# Tuning a minibinder against a DUF192 domain-containing protein

The target is a DUF192 domain-containing protein from unclassified Alphaproteobacteria.

Target sequence: MRNKILWMSLVMVLVLCLQSQTTLAEDLTITNDAGNQISLDVEVADNSSSRARGLMFRRTMPETSGMLFIFPDMRQPSFWMKNTLIPLDMLFLDENGQVVDIHNMAMPQDLTTITSSQPAKAVLEINGGMAEKWGIGLKSKISSNSLAKSLE

Starting minibinder: NSIDDEEEAKKELEKKIEMLKEAIKILKNSGGDIDAIIELLKVFFDQQSDEFEIYPDKSDEIRKLYEKIENQ

Predicted complex (target, then binder):
Amino acid sequence: MRNKILWMSLVMVLVLCLQSQTTLAEDLTITNDAGNQISLDVEVADNSSSRARGLMFRRTMPETSGMLFIFPDMRQPSFWMKNTLIPLDMLFLDENGQVVDIHNMAMPQDLTTITSSQPAKAVLEINGGMAEKWGIGLKSKISSNSLAKSLE
Amino acid sequence: NSIDDEEEAKKELEKKIEMLKEAIKILKNSGGDIDAIIELLKVFFDQQSDEFEIYPDKSDEIRKLYEKIENQ
Repeated sequence: MRNKILWMSLVMVLVLCLQSQTTLAEDLTITNDAGNQISLDVEVADNSSSRARGLMFRRTMPETSGMLFIFPDMRQPSFWMKNTLIPLDMLFLDENGQVVDIHNMAMPQDLTTITSSQPAKAVLEINGGMAEKWGIGLKSKISSNSLAKSLE
Repeated sequence: NSIDDEEEAKKELEKKIEMLKEAIKILKNSGGDIDAIIELLKVFFDQQSDEFEIYPDKSDEIRKLYEKIENQ
């Protein structure tokens, strides 16, 4: 009796220790090339597991949603559309949130490597076509609490 | 999604699988109920389901472990 209660407690602790972190959406603001602001709700991917998974298996995403990938250092990240079911635009961002490169309309399931021409600290993925619709270019900048905190 | 992180993400899953195997070993050696071990495997698989779709060799490893335990 006591041994079974102890075993169930140990199993419950192990299960809790194996749980993945849940990520909540955070507010992110894009200031586009014309100086106009667009508000998004983004999930943040700030560890290897969340960055590798990204938006895999998502069948839809609200127009004003996205995912902000944050790397531990400046690098030229390599991205693909493995297991990704919706088209995406990818904004490559320096440590200040400045757009340094854009890849428009990455197509679902495309395993071709996409990389930035410049070092980046973060990548923002949004629905394909939204960068053009919202006038986002190389003069655009994003503001994110998580990106700012990553520099501390 | 990020290619650069795939190897480290897979290593993290491998570590979780090793922790699971060790827990199963402990449960078996201490007279643990086989139904509890099966339930642990099901919960583990559900919790890691997205990663198992990414890494099918690891999904196969857990499926084989489940079959081995179920046939005992």

All structures and binding effects here come from computation and have not been tested experimentally.

## Along the binder's two helices

Swapping A to I at position 9 and D to T at position 50 produces much looser predicted binding than the starting design. Binder A9, in the first helix, rests against target S49, while D50, in the second, rests against target R53. The variant has no reliable pose. Crowding by isoleucine or loss of an acid beside arginine could be responsible. Neither swap is kept.

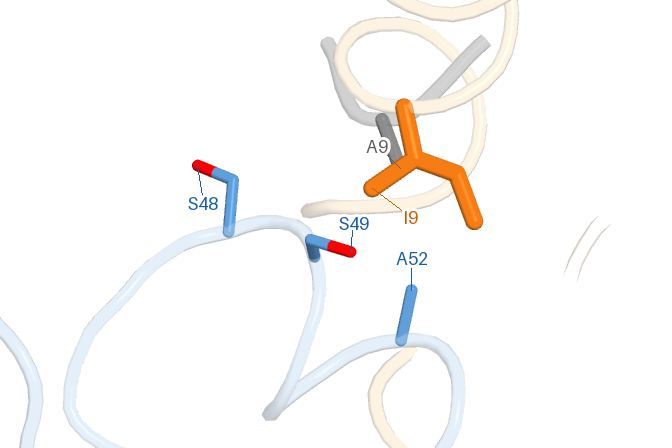
A to I at position 9 near target S48, S49 and A52, with the old side chain gray, the new one orange and target residues blue. Only one of the repeated predictions is pictured each time, with dashes for its possible hydrogen bonds; the text follows the consensus of the predictions, so the two can differ.

The next variant swaps S to A at position 2, A to L at position 9 and A to Y at position 23, and its affinity probably sinks below the starting design's. Binder S2 lies against target R51, F71 and F79, and A23 grazes target L14. Again the model cannot place the binder with confidence. Both variants enlarge A9, which suggests limited room there, although neither isolates that swap.

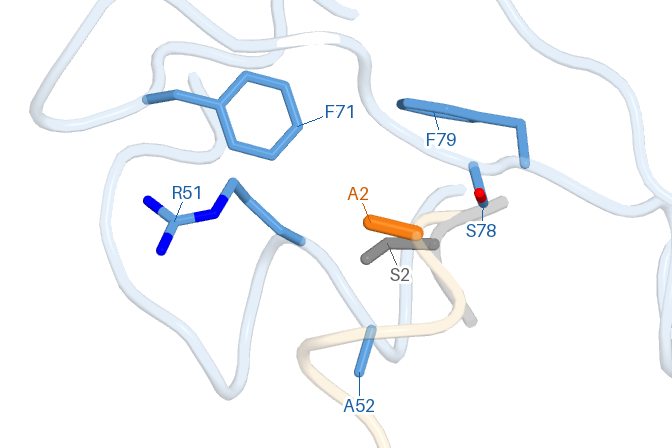
S to A at position 2, with target R51, A52, F71, S78 and F79.

Swapping E to A at position 6 and L to F at position 27 appears to leave binding about the same. Binder position 6 gives up a salt bridge to target K82, and position 27 moves from target V11 to L10. Either the bridge contributes little or the swaps offset each other. The starting design stays.

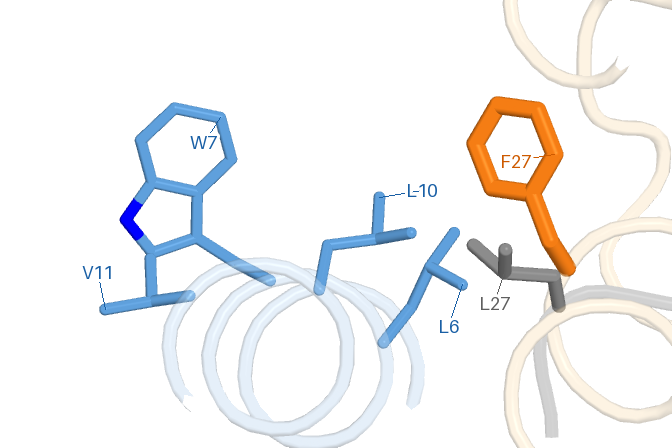
L to F at position 27, with target L6, W7, L10 and V11.

For F to N at position 44, the model expects binding to fall. The binder's phenylalanine packs against target L18, whereas asparagine only brushes V15, L18 and Q19. Binder D50 also loses its packing against target R53, though S30 gains a hydrogen bond to target W7. A small polar group probably covers this greasy patch poorly, and F44 is retained.

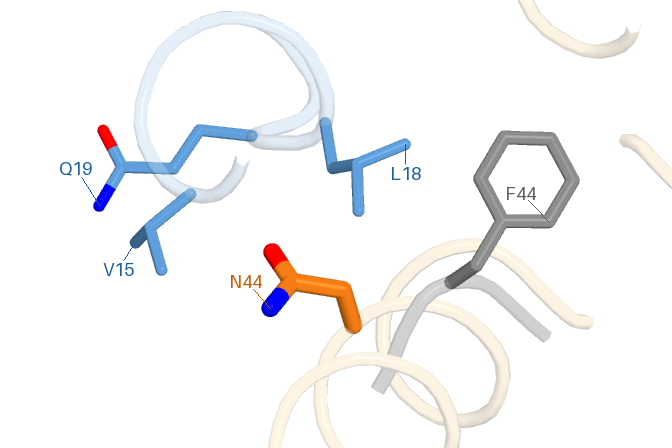
F to N at position 44, with target V15, L18 and Q19.

## The binder's N-terminus and the loop around target W80

Our model estimates that I to K at position 3 boosts binding. Both binder residues make a backbone hydrogen bond with target S78 and lie against S78, F79 and W80. Where isoleucine merely packs on target T113, lysine hydrogen bonds to it. Its long carbon chain plausibly preserves the packing while its amino group satisfies a polar partner. Nearby, binder D4 gains a hydrogen bond to target S78, and N1 shifts toward target G54 and L55. This becomes the best design so far.

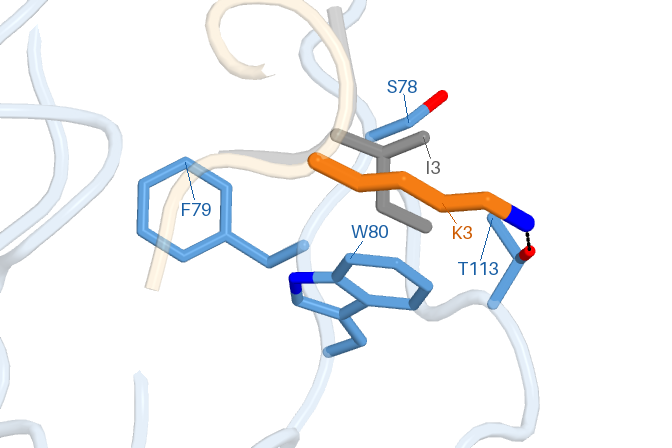
I to K at position 3, with target S78, F79, W80 and T113.

Swapping S to R at position 2, E to M at position 51 and E to I at position 53 produces much looser predicted binding than the best design so far. Binder S2 sits against target R51 and F79, E51 pairs with target R53, and E53 touches target F57. No dependable pose emerges. Putting arginine beside arginine while removing acids may be electrostatically unfavorable, but the effects cannot be separated. All three swaps are dropped.

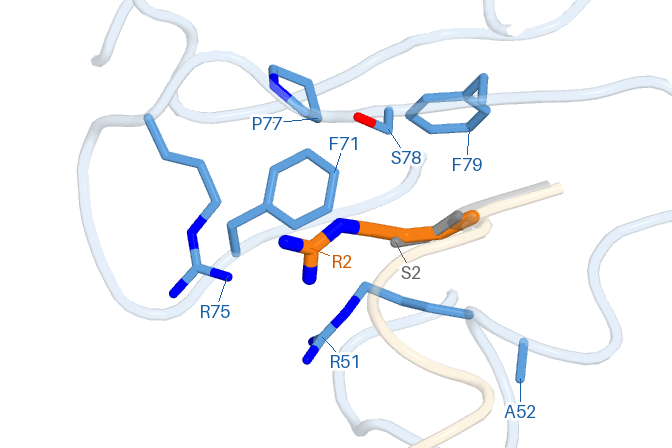
S to R at position 2, with target R51, A52, F71, R75, P77, S78 and F79.

With K to W at position 3 and Q to S at position 48, affinity probably drops below the best design so far. Binder W3 keeps the backbone bond and the packing but, like isoleucine, makes no hydrogen bond to target T113. Position 48 loses its faint contact with target L18, and binder N1 rearranges. This fits a preference for lysine's polar tip, though the second swap may contribute. K3 stays.

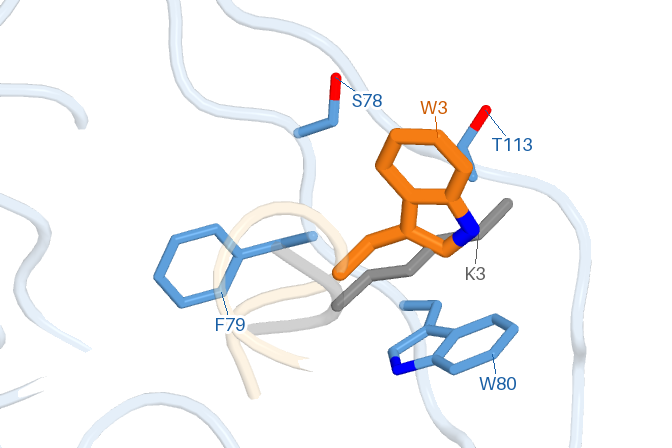
K to W at position 3, with target S78, F79, W80 and T113.

Swapping E to D at position 6 and S to Q at position 30 appears to have no real effect on binding. The binder's shorter acid still meets target W80 but loses the salt bridge to K82, and Q30 only skims target N3 and L6. For a second time the bridge disappears without a net cost, suggesting it is dispensable. Neither swap is adopted.

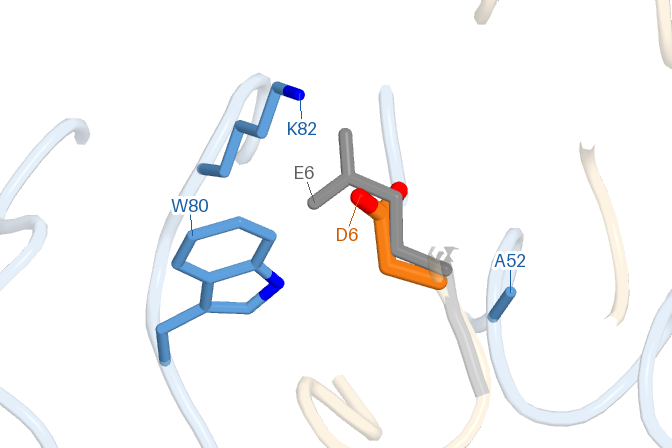
E to D at position 6, with target A52, W80 and K82.

## The edges of the interface

For E to K at position 39, the model expects binding to hold. Neither residue makes lasting contact with the target, which probably explains why reversing the charge matters so little. Binder A9 and M19 pick up packing elsewhere without a net benefit, and E39 remains.

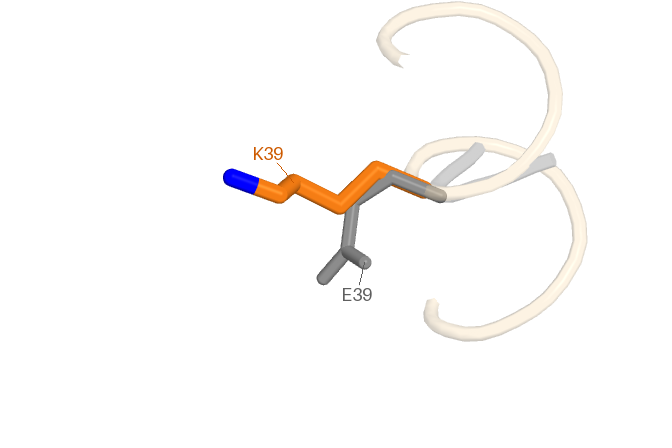
E to K at position 39, with no target residue close enough to be drawn.

Our model estimates that S to N at position 30 leaves binding essentially unchanged. The binder's serine only grazes target M1, and asparagine has no steady partner, so there seems to be little to lose. The swap is not kept.

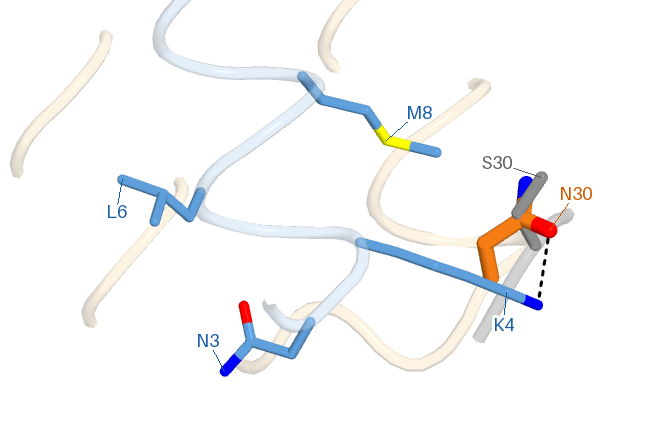
S to N at position 30, with target N3, K4, L6 and M8.

## Around target W80, R53 and M56

Swapping E to M at position 6, Q to R at position 47 and I to V at position 54 produces tighter predicted binding than the best design so far. Binder M6 replaces the salt bridge with packing against target K82 and stays on W80. Methionine may suit this spot because an aromatic ring and a lysine's stem both offer nonpolar surface.

Binder R47, like the glutamine, barely reaches target L18, and V54 keeps isoleucine's contacts with target R53 and M56. Meanwhile, target R53 trades its salt bridge with binder E51 for one with E53 and gains a hydrogen bond to D50's backbone. No single swap can take the credit, and all three are carried forward.

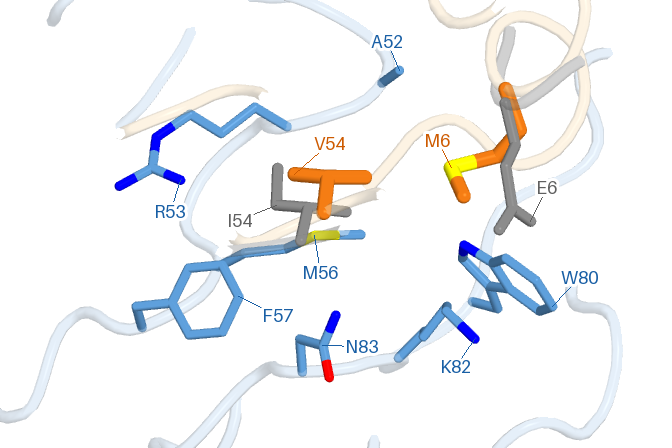
E to M at position 6 and I to V at position 54, with target A52, R53, M56, F57, W80, K82 and N83.

With N to P at position 1 and E to M at position 51, affinity probably rises above the best design so far. Binder P1 gives up N1's hydrogen bonds to target L55, T84 and E125, keeps the backbone bond with W80, and packs against M56 and W80. Binder M51 settles against target S49, which the glutamate, no longer paired with R53, only brushed. Snug nonpolar contact may outweigh the lost polar bonds, though the swaps' shares are unknown. Both are kept.

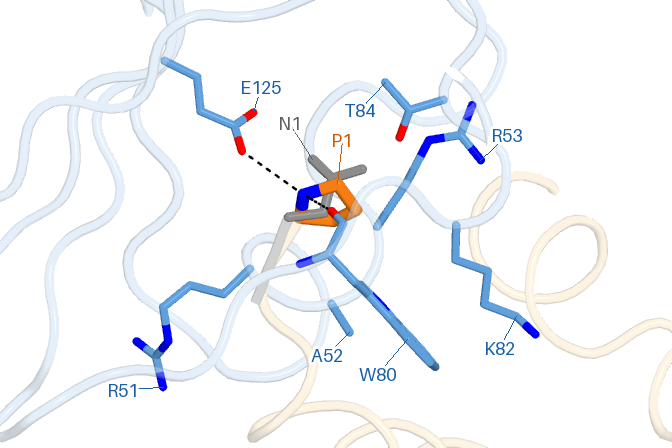
N to P at position 1, with target R51, A52, R53, W80, K82, T84 and E125.

Swapping V to L at position 54 appears to impair binding. The binder's leucine keeps valine's contacts with target R53 and M56 and adds A52 and F57, so lost contacts cannot explain the result. One possibility is that this site prefers side chains that branch next to the backbone, as valine and the original isoleucine do. V54 stays.

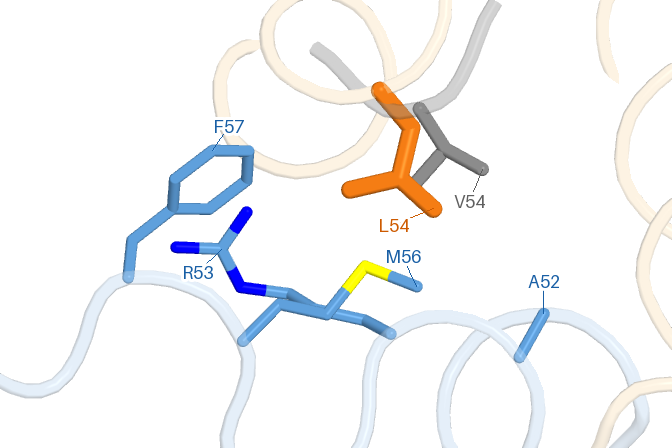
V to L at position 54, with target A52, R53, M56 and F57.

## The helical body and the target's N-terminal helix

For L to F at position 13, E to I at position 22 and I to L at position 38, the model expects binding to fall. None of these binder positions steadily touches the target, before or after, so the contacts offer no explanation. The swaps might disturb the binder's own helix packing, and they are discarded.

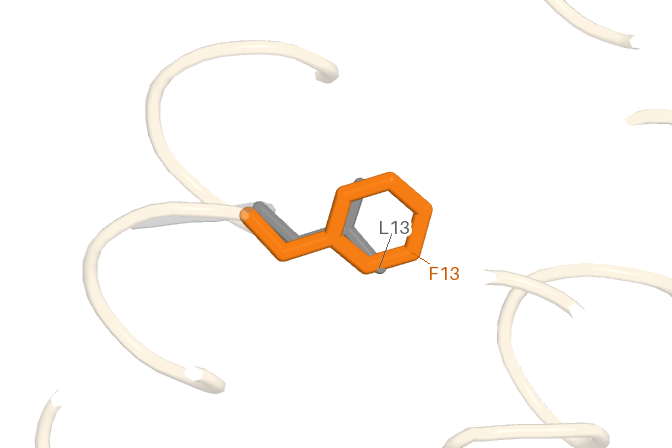
L to F at position 13, with no target residue close enough to be drawn.

Our model estimates that L to F at position 27, D to E at position 50 and M to L at position 51 together sharply diminish binding. Binder F27 extends its packing from target L6 to S9 and L10. However, binder E50 keeps the salt bridge to target R53 but loses the backbone hydrogen bond, L51 barely meets target S49, and E53 loses its own bridge to R53. Since F27 was tolerated in an earlier variant, disruption around R53 is the likelier cause. None is kept.

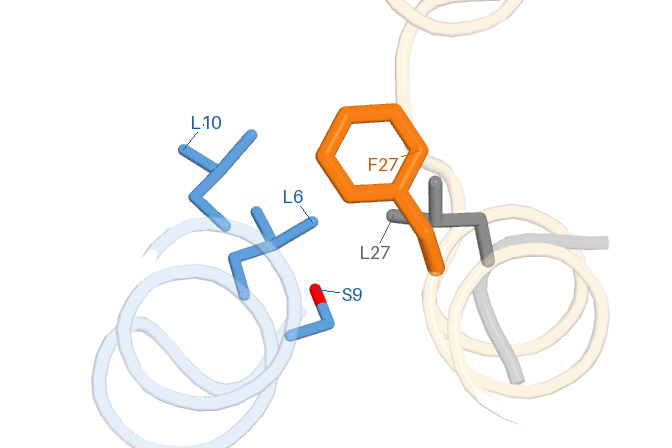
L to F at position 27, with target L6, S9 and L10.

Swapping L to A at position 40, Q to L at position 48 and M to L at position 51 produces far looser predicted binding than the best design so far. Binder position 40 loses its packing on target V13, position 48 remains marginal, and L51 again only skims target S49. Binder D50's backbone bond and E53's salt bridge to target R53 both vanish. The same losses in both L51 variants cast suspicion on that swap, although shrinking L40 may also hurt. These swaps are dropped too.

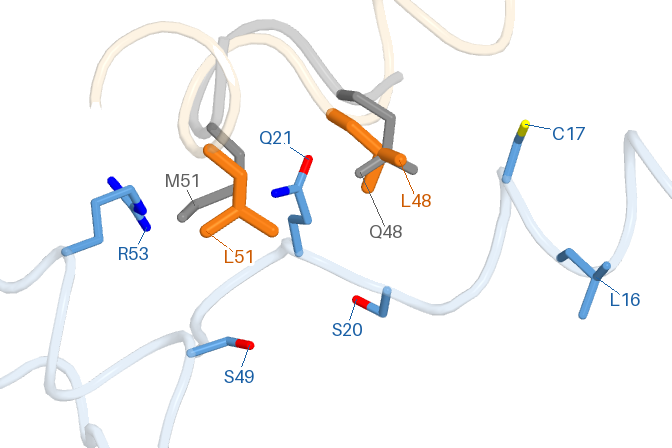
Q to L at position 48 and M to L at position 51, with target L16, C17, S20, Q21, S49 and R53.

When S to N at position 30 is tried on the updated design, affinity probably stays level with the best design so far. Binder S30 now has a backbone hydrogen bond to target R2, and N30 has no steady contact. That peripheral bond seems to count for little, and serine stays.

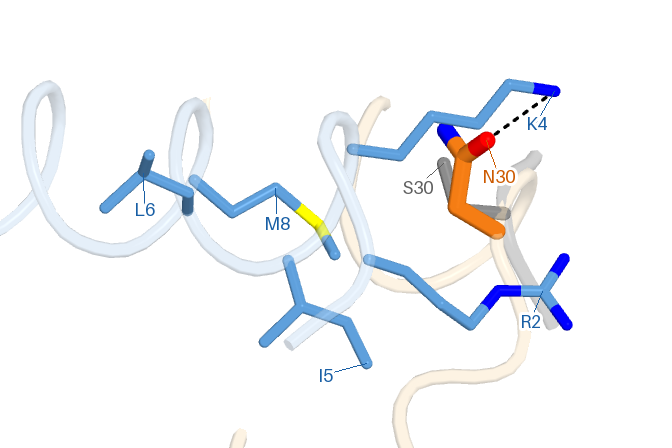
S to N at position 30, with target R2, K4, I5, L6 and M8.

## The whole interface

The best design overall carries P1, K3, M6, R47, M51 and V54. It has a confidently modeled interface and is predicted to bind much more tightly than the starting design.

Final sequence: PSKDDMEEAKKELEKKIEMLKEAIKILKNSGGDIDAIIELLKVFFDRQSDMFEVYPDKSDEIRKLYEKIENQ

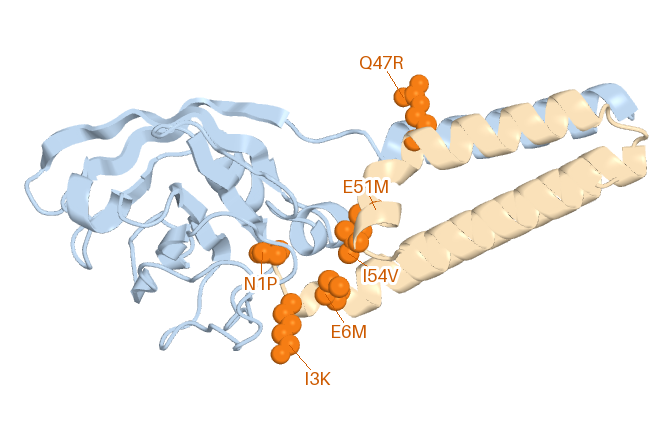
The final complex, with the target pale blue, the binder pale orange and side chains that differ from the start as orange spheres.

The predictions favor a binder whose N-terminus makes backbone hydrogen bonds with target W80, R51 and S78. The clearest side-chain preference is lysine at position 3, which packs along target F79 and W80 and hydrogen bonds to T113. Nonpolar P1 and M6 against target W80 are also favored, though each arrived with other swaps. Binder S2 and the acidic D5, which pairs with target R51, complete this region.

Around target R53, the predictions favor acidic D50 and E53, methionine at binder position 51 against target S49, and compact valine at position 54 against target M56. The target's N-terminal helix is met largely by nonpolar binder residues, including M19, I26, L27 and L40. Its contacts shift between models, so their exact pairings are less certain.

The predictions argue against leucine at binder position 54 and asparagine in place of F44. With less certainty, because other swaps came along, they also disfavor bulk at positions 2 and 9, tryptophan at 3, replacing D50, and leucine at 51. Binder positions 30 and 39 tolerate the polar swaps tried, with no predicted gain.